# Design review: a minibinder for a plasmid stabilization protein

The target is a plasmid stabilization protein from unclassified Bacteroidota, or possibly one domain of it.

Target sequence: MELIVNGQFYRDISNYTNHHLLGEINKAMSVVENSQNINQIQYLKKLAQYKIHYRIQVANDYRIGIIIRGNTVWFARFGHRNIFYKKLFP

The site combines an exposed strand edge near the target's N-terminus with two neighbouring helices. The binder is a 93-residue miniprotein.

Starting design: MEELLEKLARRVAEIFKEFNGDFRAVRVDTNGNSLVFEFEASDSSFALKALHQLVEAVFEQLSPKERERIKSFEIRIYKQDGKTFYKFEAQFQ

The two are predicted to dock like this:
């Protein structure tokens, strides 16, 4: 699938320096990059009340917010589960 | 604007050389108010790390005042002819 990383997602992940967490984000992006369709993306869950908004769980307590249209995945937001749904995404 | 973009493009090109030829199809362009760089790589873990380093190097070349001139930027990862491309584009104002 094609990936688009917006500036806000880049800024969100730039707040973190933990190598394990950054490695897990990289793995999640690699999985999406190498997937043919959404059914191959692990730890993916659709957001309730939204048609094209999903999250990927990373390192248990973190979430990547993505928007999927056709074969293109938009990486929109990243954060800890405690603030992700309330303040960041959708 | 041209001098700033040319400075950034030169810095990106220097960093590409430091990766010791691990990148293919390397492109660094300036066009009006934009900076673009792109490369092909087969190892996504390495490519994403390198992409991060390149983007950070661009930001490091900018004074705080120059960073305010960034209108937007985007990273695109796409496949073409069985190859994966990693592209950065920043628009300035």
């Amino acid at each position: 699938m094609e990936l688009i990383v917006n500036g806000q997602f880049y800024r969100d992940i730039s707040n973190y320096t933990n190598h394990h967490l950054l490695g897990e984000i990289n793995k999640a992006m690699s999985v999406v990059e190498n997937s043919q369709n959404i059914n191959q993306i692990q730890y993916l869950k659709k957001l309730a009340q939204y048609k094209i908004h999903y999250r990927i769980q990373v390192a248990n307590d973190y979430r990547i917010g993505i928007i999927i249209r056709g074969n293109t995945v938009w990486f929109a937001r990243f954060g800890h589960r405690n603030i992700f749904y309330k303040k960041l995404f959708p | 604007m041209e001098e700033l973009l040319e400075k950034l493009a030169r810095r990106v090109a220097e960093i590409f050389k430091e990766f010791n030829g691990d990148f293919r199809a390397v492109r660094v362009d300036t066009n009006g108010n934009s900076l673009v760089f792109e490369f092909e790589a087969s190892d996504s873990s390495f490519a994403l790390k390198a992409l991060h380093q390149l983007v950070e190097a661009v930001f490091e070349q900018l004074s705080p005042k120059e960073r305010e001139r960034i209108k937007s930027f985007e990273i695109r990862i796409y496949k073409q002819d069985g190859k994966t491309f990693y592209k950065f584009e920043a628009q300035f104002q």

The binder's third strand pairs with that edge, with backbone hydrogen bonds from F73, I75 and I77 to target G7, V5 and L3, respectively. Its second helix gathers H52, V55, E56 and F59 around target Y10 and rests L48 against target N26 and M29. The preceding loop reaches target S30 through S44.

All structures and binding effects here, however plausible, are computed predictions rather than measurements. Every replacement is in the binder, and each mutant is made from and compared with the working design, the best one so far.

## 1. H52M and E74V

H52, on the second helix, hydrogen-bonds to target Y10, while E74, on the third strand, lies against target I4. With both replaced, predicted affinity falls.

M52 contacts target Y10 and M29, and V74 only grazes target I4 and V5. Both H52's and E56's hydrogen bonds to the tyrosine disappear. Nonpolar contact may be a poor substitute for them, though V74 could share the blame.

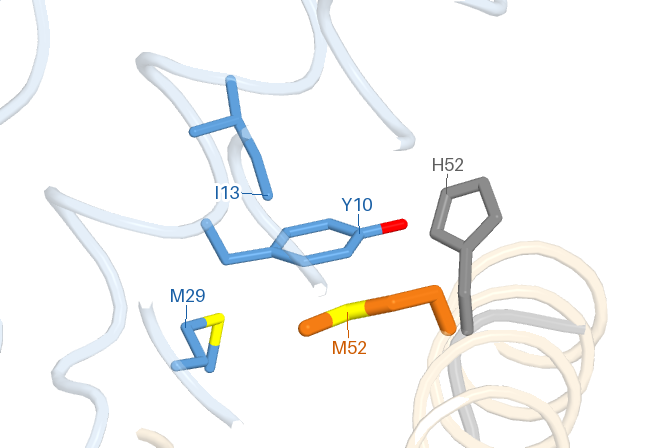
H52M beside target Y10, I13 and M29, with the old side chain gray, the new one orange and target residues blue. Dashes in these pictures mark polar contacts in a single prediction; the text goes by what most predictions agree on, which may be fewer bonds.

## 2. S44P and E60A

Loop residue S44 hydrogen-bonds to target S30, and E60, on the second helix, has no consistent target contact. The mutant underperforms badly in silico.

No reliable binding pose emerges. Proline removes the hydroxyl and restricts the backbone, which may distort the loop, but its effect cannot be separated from that of E60A.

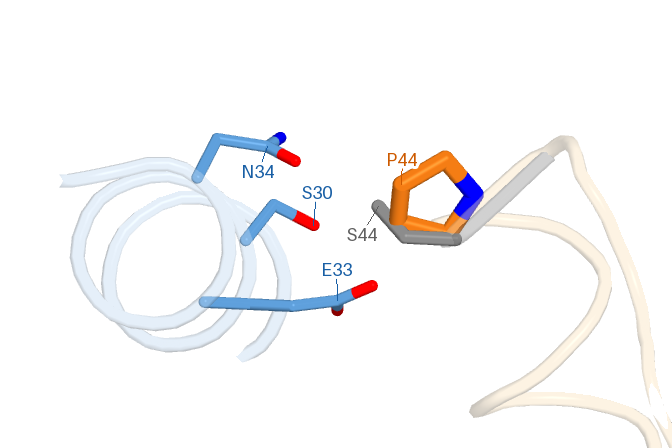
S44P, overlaid on the earlier design's pose, near target S30, E33 and N34.

## 3. F59Q and F73Y

Both phenylalanines touch target Y10, F59 from the helix and F73 from the strand, where it also meets target G7. Predicted affinity falls sharply.

The binder can no longer be placed with confidence. Both replacements add polar groups to a nonpolar cluster, where burying them may be costly.

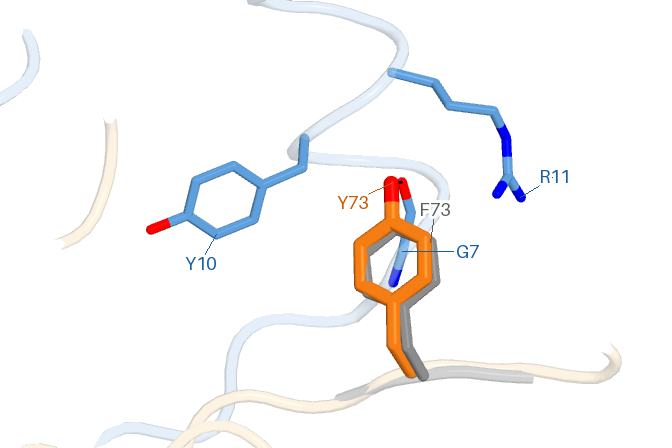
F73Y with target G7, Y10 and R11.

## 4. S44N and S45Q

In the loop, S44 bonds to target S30, and S45 brushes target N26 and S30. Exchanging them for amides leaves predicted affinity about level, and the starting design stays.

N44 hydrogen-bonds to target E33, while Q45 takes over the bond to target S30. The loop appears able to rearrange its polar contacts without net benefit.

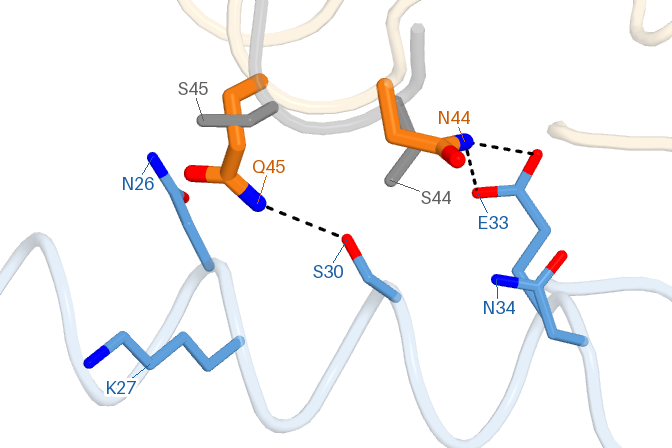
S44N and S45Q with target N26, K27, S30, E33 and N34.

## 5. S44L

Here the loop serine that bonds to target S30 changes alone, to leucine. The result is a steep fall in predicted affinity.

The pose is too uncertain to read contacts from. Since asparagine is tolerated alongside Q45, this version of the loop probably prefers a compact polar residue to a bulky hydrophobic one.

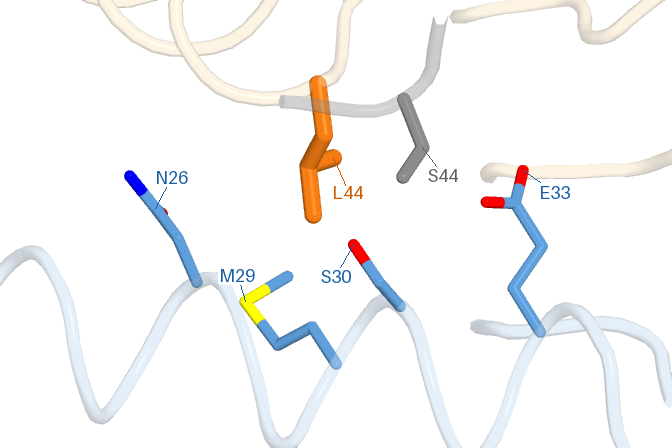
S44L near target N26, M29, S30 and E33.

## 6. F73V

F73 pairs its backbone with target G7 and sits against both G7 and Y10. With valine there, the binder underperforms by a wide margin in silico.

No dependable pose is found. Valine generally suits strands, so the likelier problem is the missing ring, which may fill the space between the binder and the target helix.

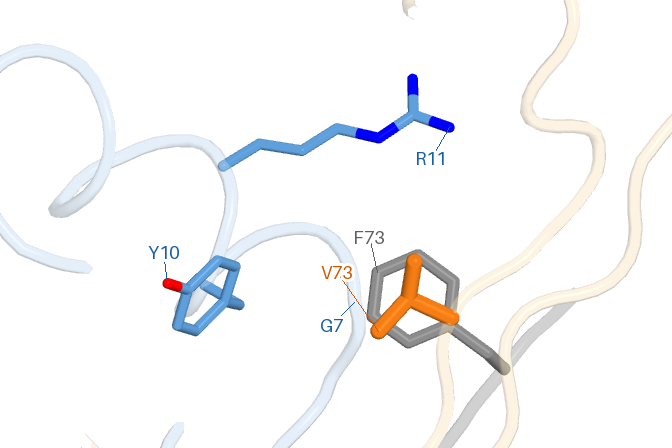
F73V beside target G7, Y10 and R11.

## 7. E74H

Strand residue E74, which rests on target I4, becomes histidine. Predicted affinity rises, and this mutant becomes the working design.

H74 makes only glancing contact with target V5 and N6, so the contacts do not explain the gain. Removing a negative charge beside the nonpolar target I4 might help, although any such benefit from valine does not rescue mutant 1.

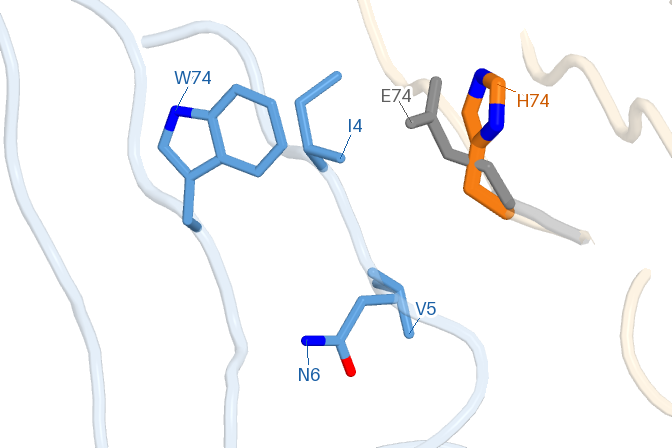
E74H with target I4, V5, N6 and W74.

## 8. E56D and H74S

Helix residue E56 hydrogen-bonds to target Y10, and the newly adopted H74 skims target V5 and N6. With both shortened, the mutant heavily underperforms in silico.

D56 keeps the bond, and S74 just reaches target V5. However, target Y10 loses its hydrogen bond with H52 and its packing with F59. The shorter acid may shift the helix, while losing histidine may also undo the previous gain.

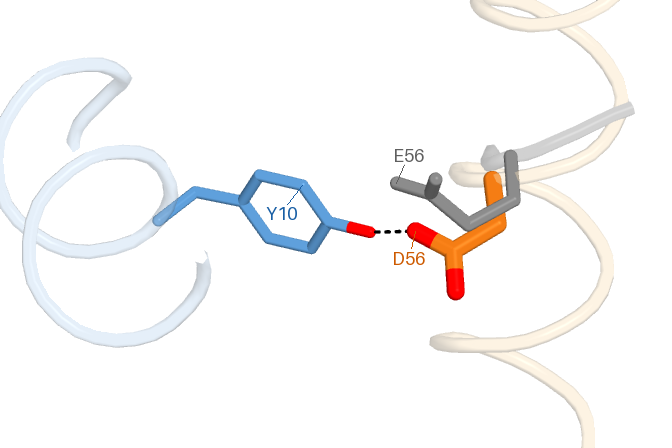
E56D next to target Y10.

## 9. F73Q and Y78H

These aromatics lie toward opposite ends of the pairing strand, F73 against target G7 and Y10, and Y78 against target E2. Predicted affinity falls far below that of the working design.

The model gives no trustworthy pose. Given the result for F73V, losing that phenylalanine could be explanation enough, and the effect of Y78H remains unknown.

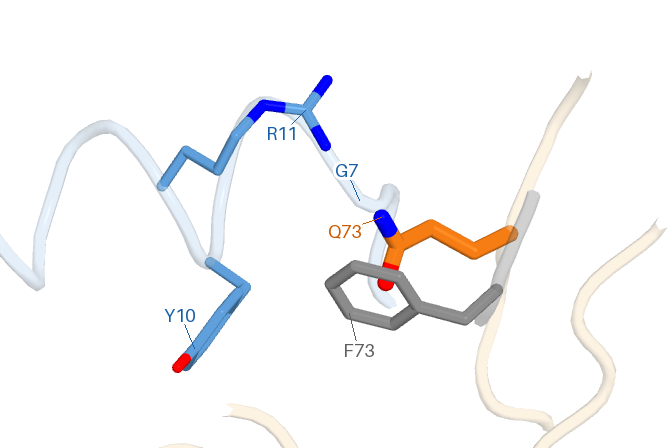
F73Q among target G7, Y10 and R11.

## 10. R76F

From the third strand, R76 lies across target E2 and I4 and forms a salt bridge with E2. This single replacement brings a large fall in predicted affinity.

F76 still touches target I4 but loses E2, and added packing between H52 and target Y10 does not compensate. Arginine probably fits because it offers both a hydrocarbon stem to the isoleucine and a positive tip to the glutamate.

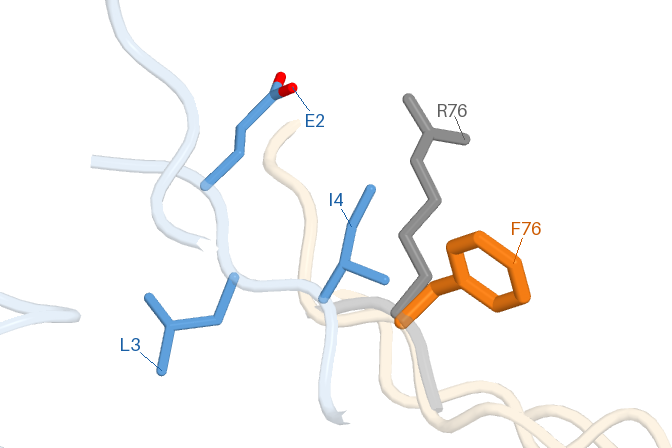
R76F opposite target E2, L3 and I4.

## 11. A47S and F59L

A47, in the loop before the second helix, has no stable target contact, while F59, within that helix, leans on target Y10. The mutant strongly outperforms the working design in silico and takes its place.

S47 merely grazes target N26, and L59 has no lasting target contact. The larger change is at binder F46, which now packs against target L3 and M29 and makes a backbone hydrogen bond to target E33. Meanwhile S44 loses target S30, L48 loses target M29, and I77 loses target E33. A loop rearrangement that recruits F46 plausibly explains the gain, but neither replacement can be credited alone.

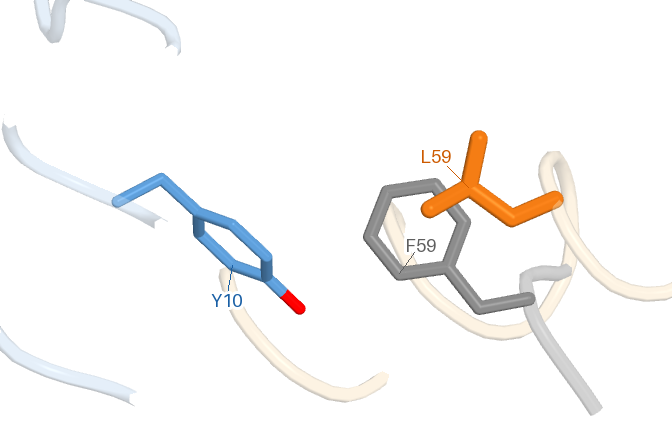
F59L near target Y10.

## 12. S42K and I75V

Loop residue S42 has no regular partner on the target, whereas strand residue I75 both pairs with and packs against target V5. Predicted affinity is essentially unchanged, so neither replacement is kept.

K42 gains no steady contact. V75 loses the packing but retains the backbone bond, which may be the more important interaction.

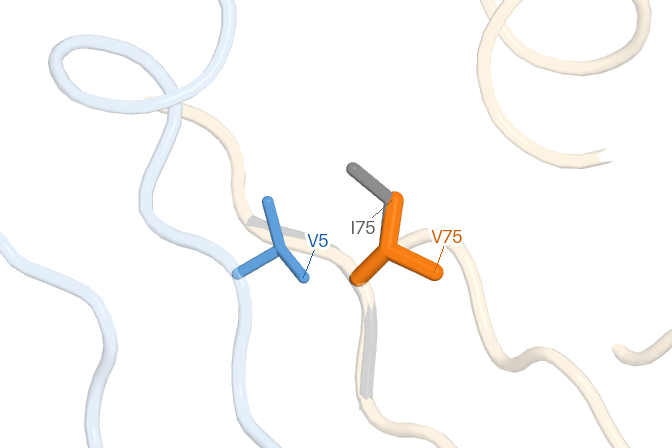
I75V beside target V5.

## 13. S42K and V55I

The same loop replacement now accompanies a change at V55, which touches target Y10 from the helix. In silico, the mutant roughly ties with the working design and is not adopted.

K42 again finds no partner, and I55 stays on the tyrosine. F46 gains contact with target S30 while I75 loses its packing on target V5, changes that may offset each other.

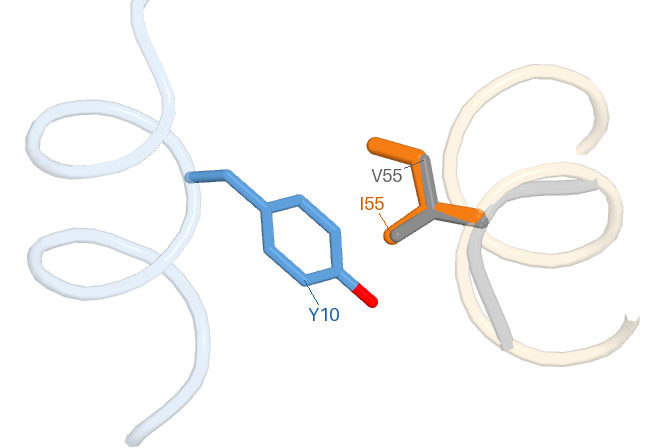
V55I against target Y10.

## 14. M1N

The binder's first residue makes no persistent contact with the target. Predicted affinity holds steady, and the working design stands.

N1 is similarly uninvolved, as expected of a terminus outside the interface.

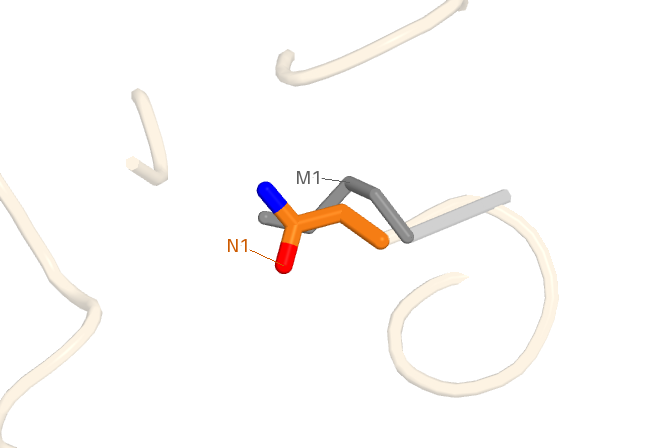
M1N, with no target residue close enough to draw.

## 15. F46S and I75M

Loop residue F46 contacts target L3 and M29 and has a backbone hydrogen bond to target E33, while I75 pairs with and rests on target V5. This pair of replacements underperforms severely in silico.

S46 hydrogen-bonds to target E33 and M75 keeps its backbone bond, but both lose their packing. L48 returns to target M29, and K79 trades a salt bridge with target E33 for a hydrogen bond to target N34. Since V75 sheds packing harmlessly, the lost F46 ring is the likelier cause, though methionine may carry its own cost.

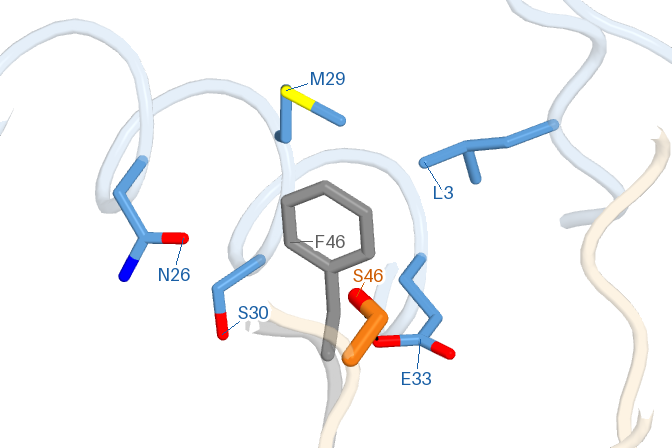
F46S with target L3, N26, M29, S30 and E33.

## 16. A57T and I75V

A57 sits on the second helix without a steady target contact, and I75 meets target V5 through backbone pairing and packing. There is no clear change in predicted affinity, and neither replacement carries forward.

T57 stays out of the interface, and V75 preserves the strand pairing. H52 gains a backbone hydrogen bond to target Y10, with no evident net benefit.

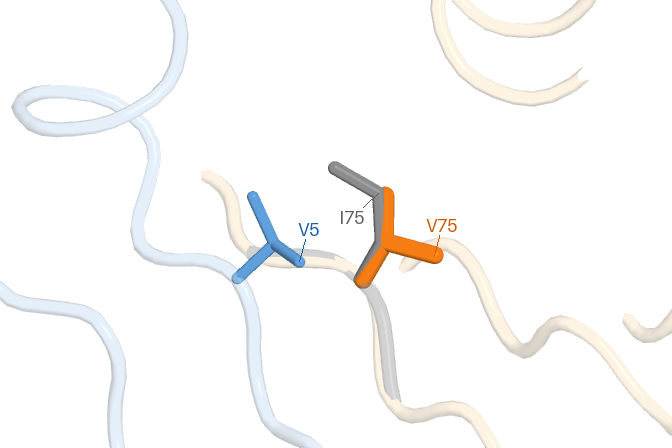
I75V facing target V5.

## 17. V55I

Helix residue V55, in contact with target Y10, is now enlarged on its own. The mutant performs on a par with the working design in silico and is set aside.

I55 keeps the tyrosine contact, and I75 again loses its packing on target V5. The extra carbon seems to be accommodated without improving the fit.

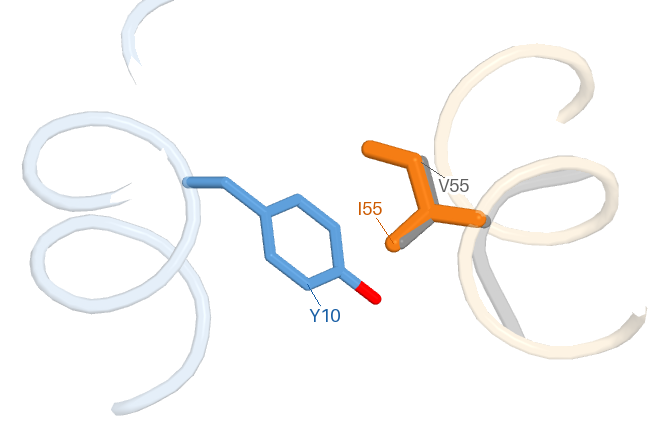
V55I alongside target Y10.

## 18. I75V

Strand residue I75, bonded to and packed against target V5, is shortened alone. Predicted affinity stays about the same, and isoleucine is retained.

V75 keeps only the backbone bond. This supports the inference from mutants 12 and 16 that either β-branched residue can sustain the pairing.

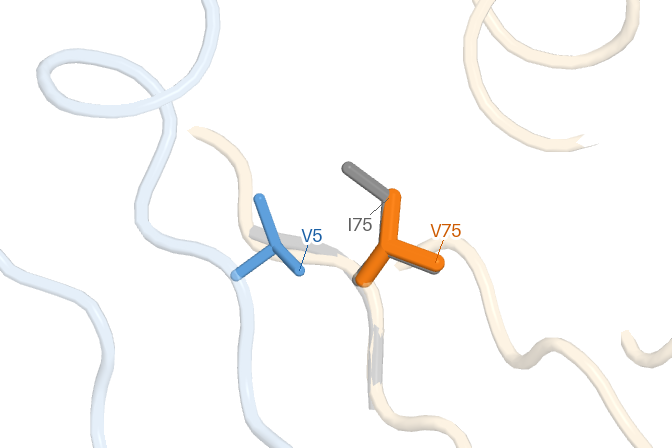
I75V across from target V5.

## The final design and what the target wants

The best design overall is mutant 11, which carries A47S, F59L and E74H. It far outperforms the starting design in silico, and its interface is modelled with confidence.

Final design: MEELLEKLARRVAEIFKEFNGDFRAVRVDTNGNSLVFEFEASDSSFSLKALHQLVEAVLEQLSPKERERIKSFHIRIYKQDGKTFYKFEAQFQ

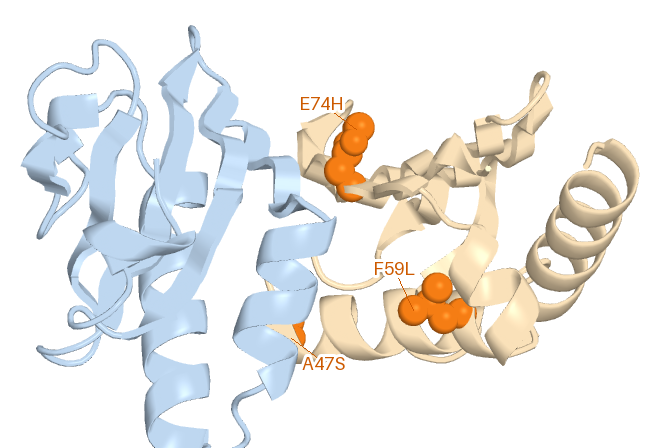
The whole final complex, with the target pale blue, the binder pale orange and the side chains that differ from the start as orange spheres.

The predictions favor a binder strand that pairs with target G7, V5 and L3 through positions 73, 75 and 77. Along it, they favor phenylalanine at 73, isoleucine or valine at 75, and arginine at 76 to span target E2 and I4. Histidine is preferred to glutamate at 74 and rests on target I4 in the final model. Y78 contacts target E2 and K79 forms a salt bridge with target E33, though neither is tested alone.

Around target Y10, the favored arrangement has hydrogen bonds from H52 and E56, with valine or isoleucine at 55. Position 59 need not be aromatic, at least when leucine comes with S47. Nearby, F46 covers target L3 and M29, L48 meets target I13, I25 and N26, and L51 touches target V5, suggesting that this surface suits large hydrophobic side chains.

The clearest things to avoid, according to the predictions, are shrinking F73, trading R76 for a neutral aromatic, and placing leucine at 44 in the original loop. Paired replacements also argue, less directly, against proline at 44, a small polar residue at 46, added polarity at 73, and disturbing the hydrogen bonds to target Y10.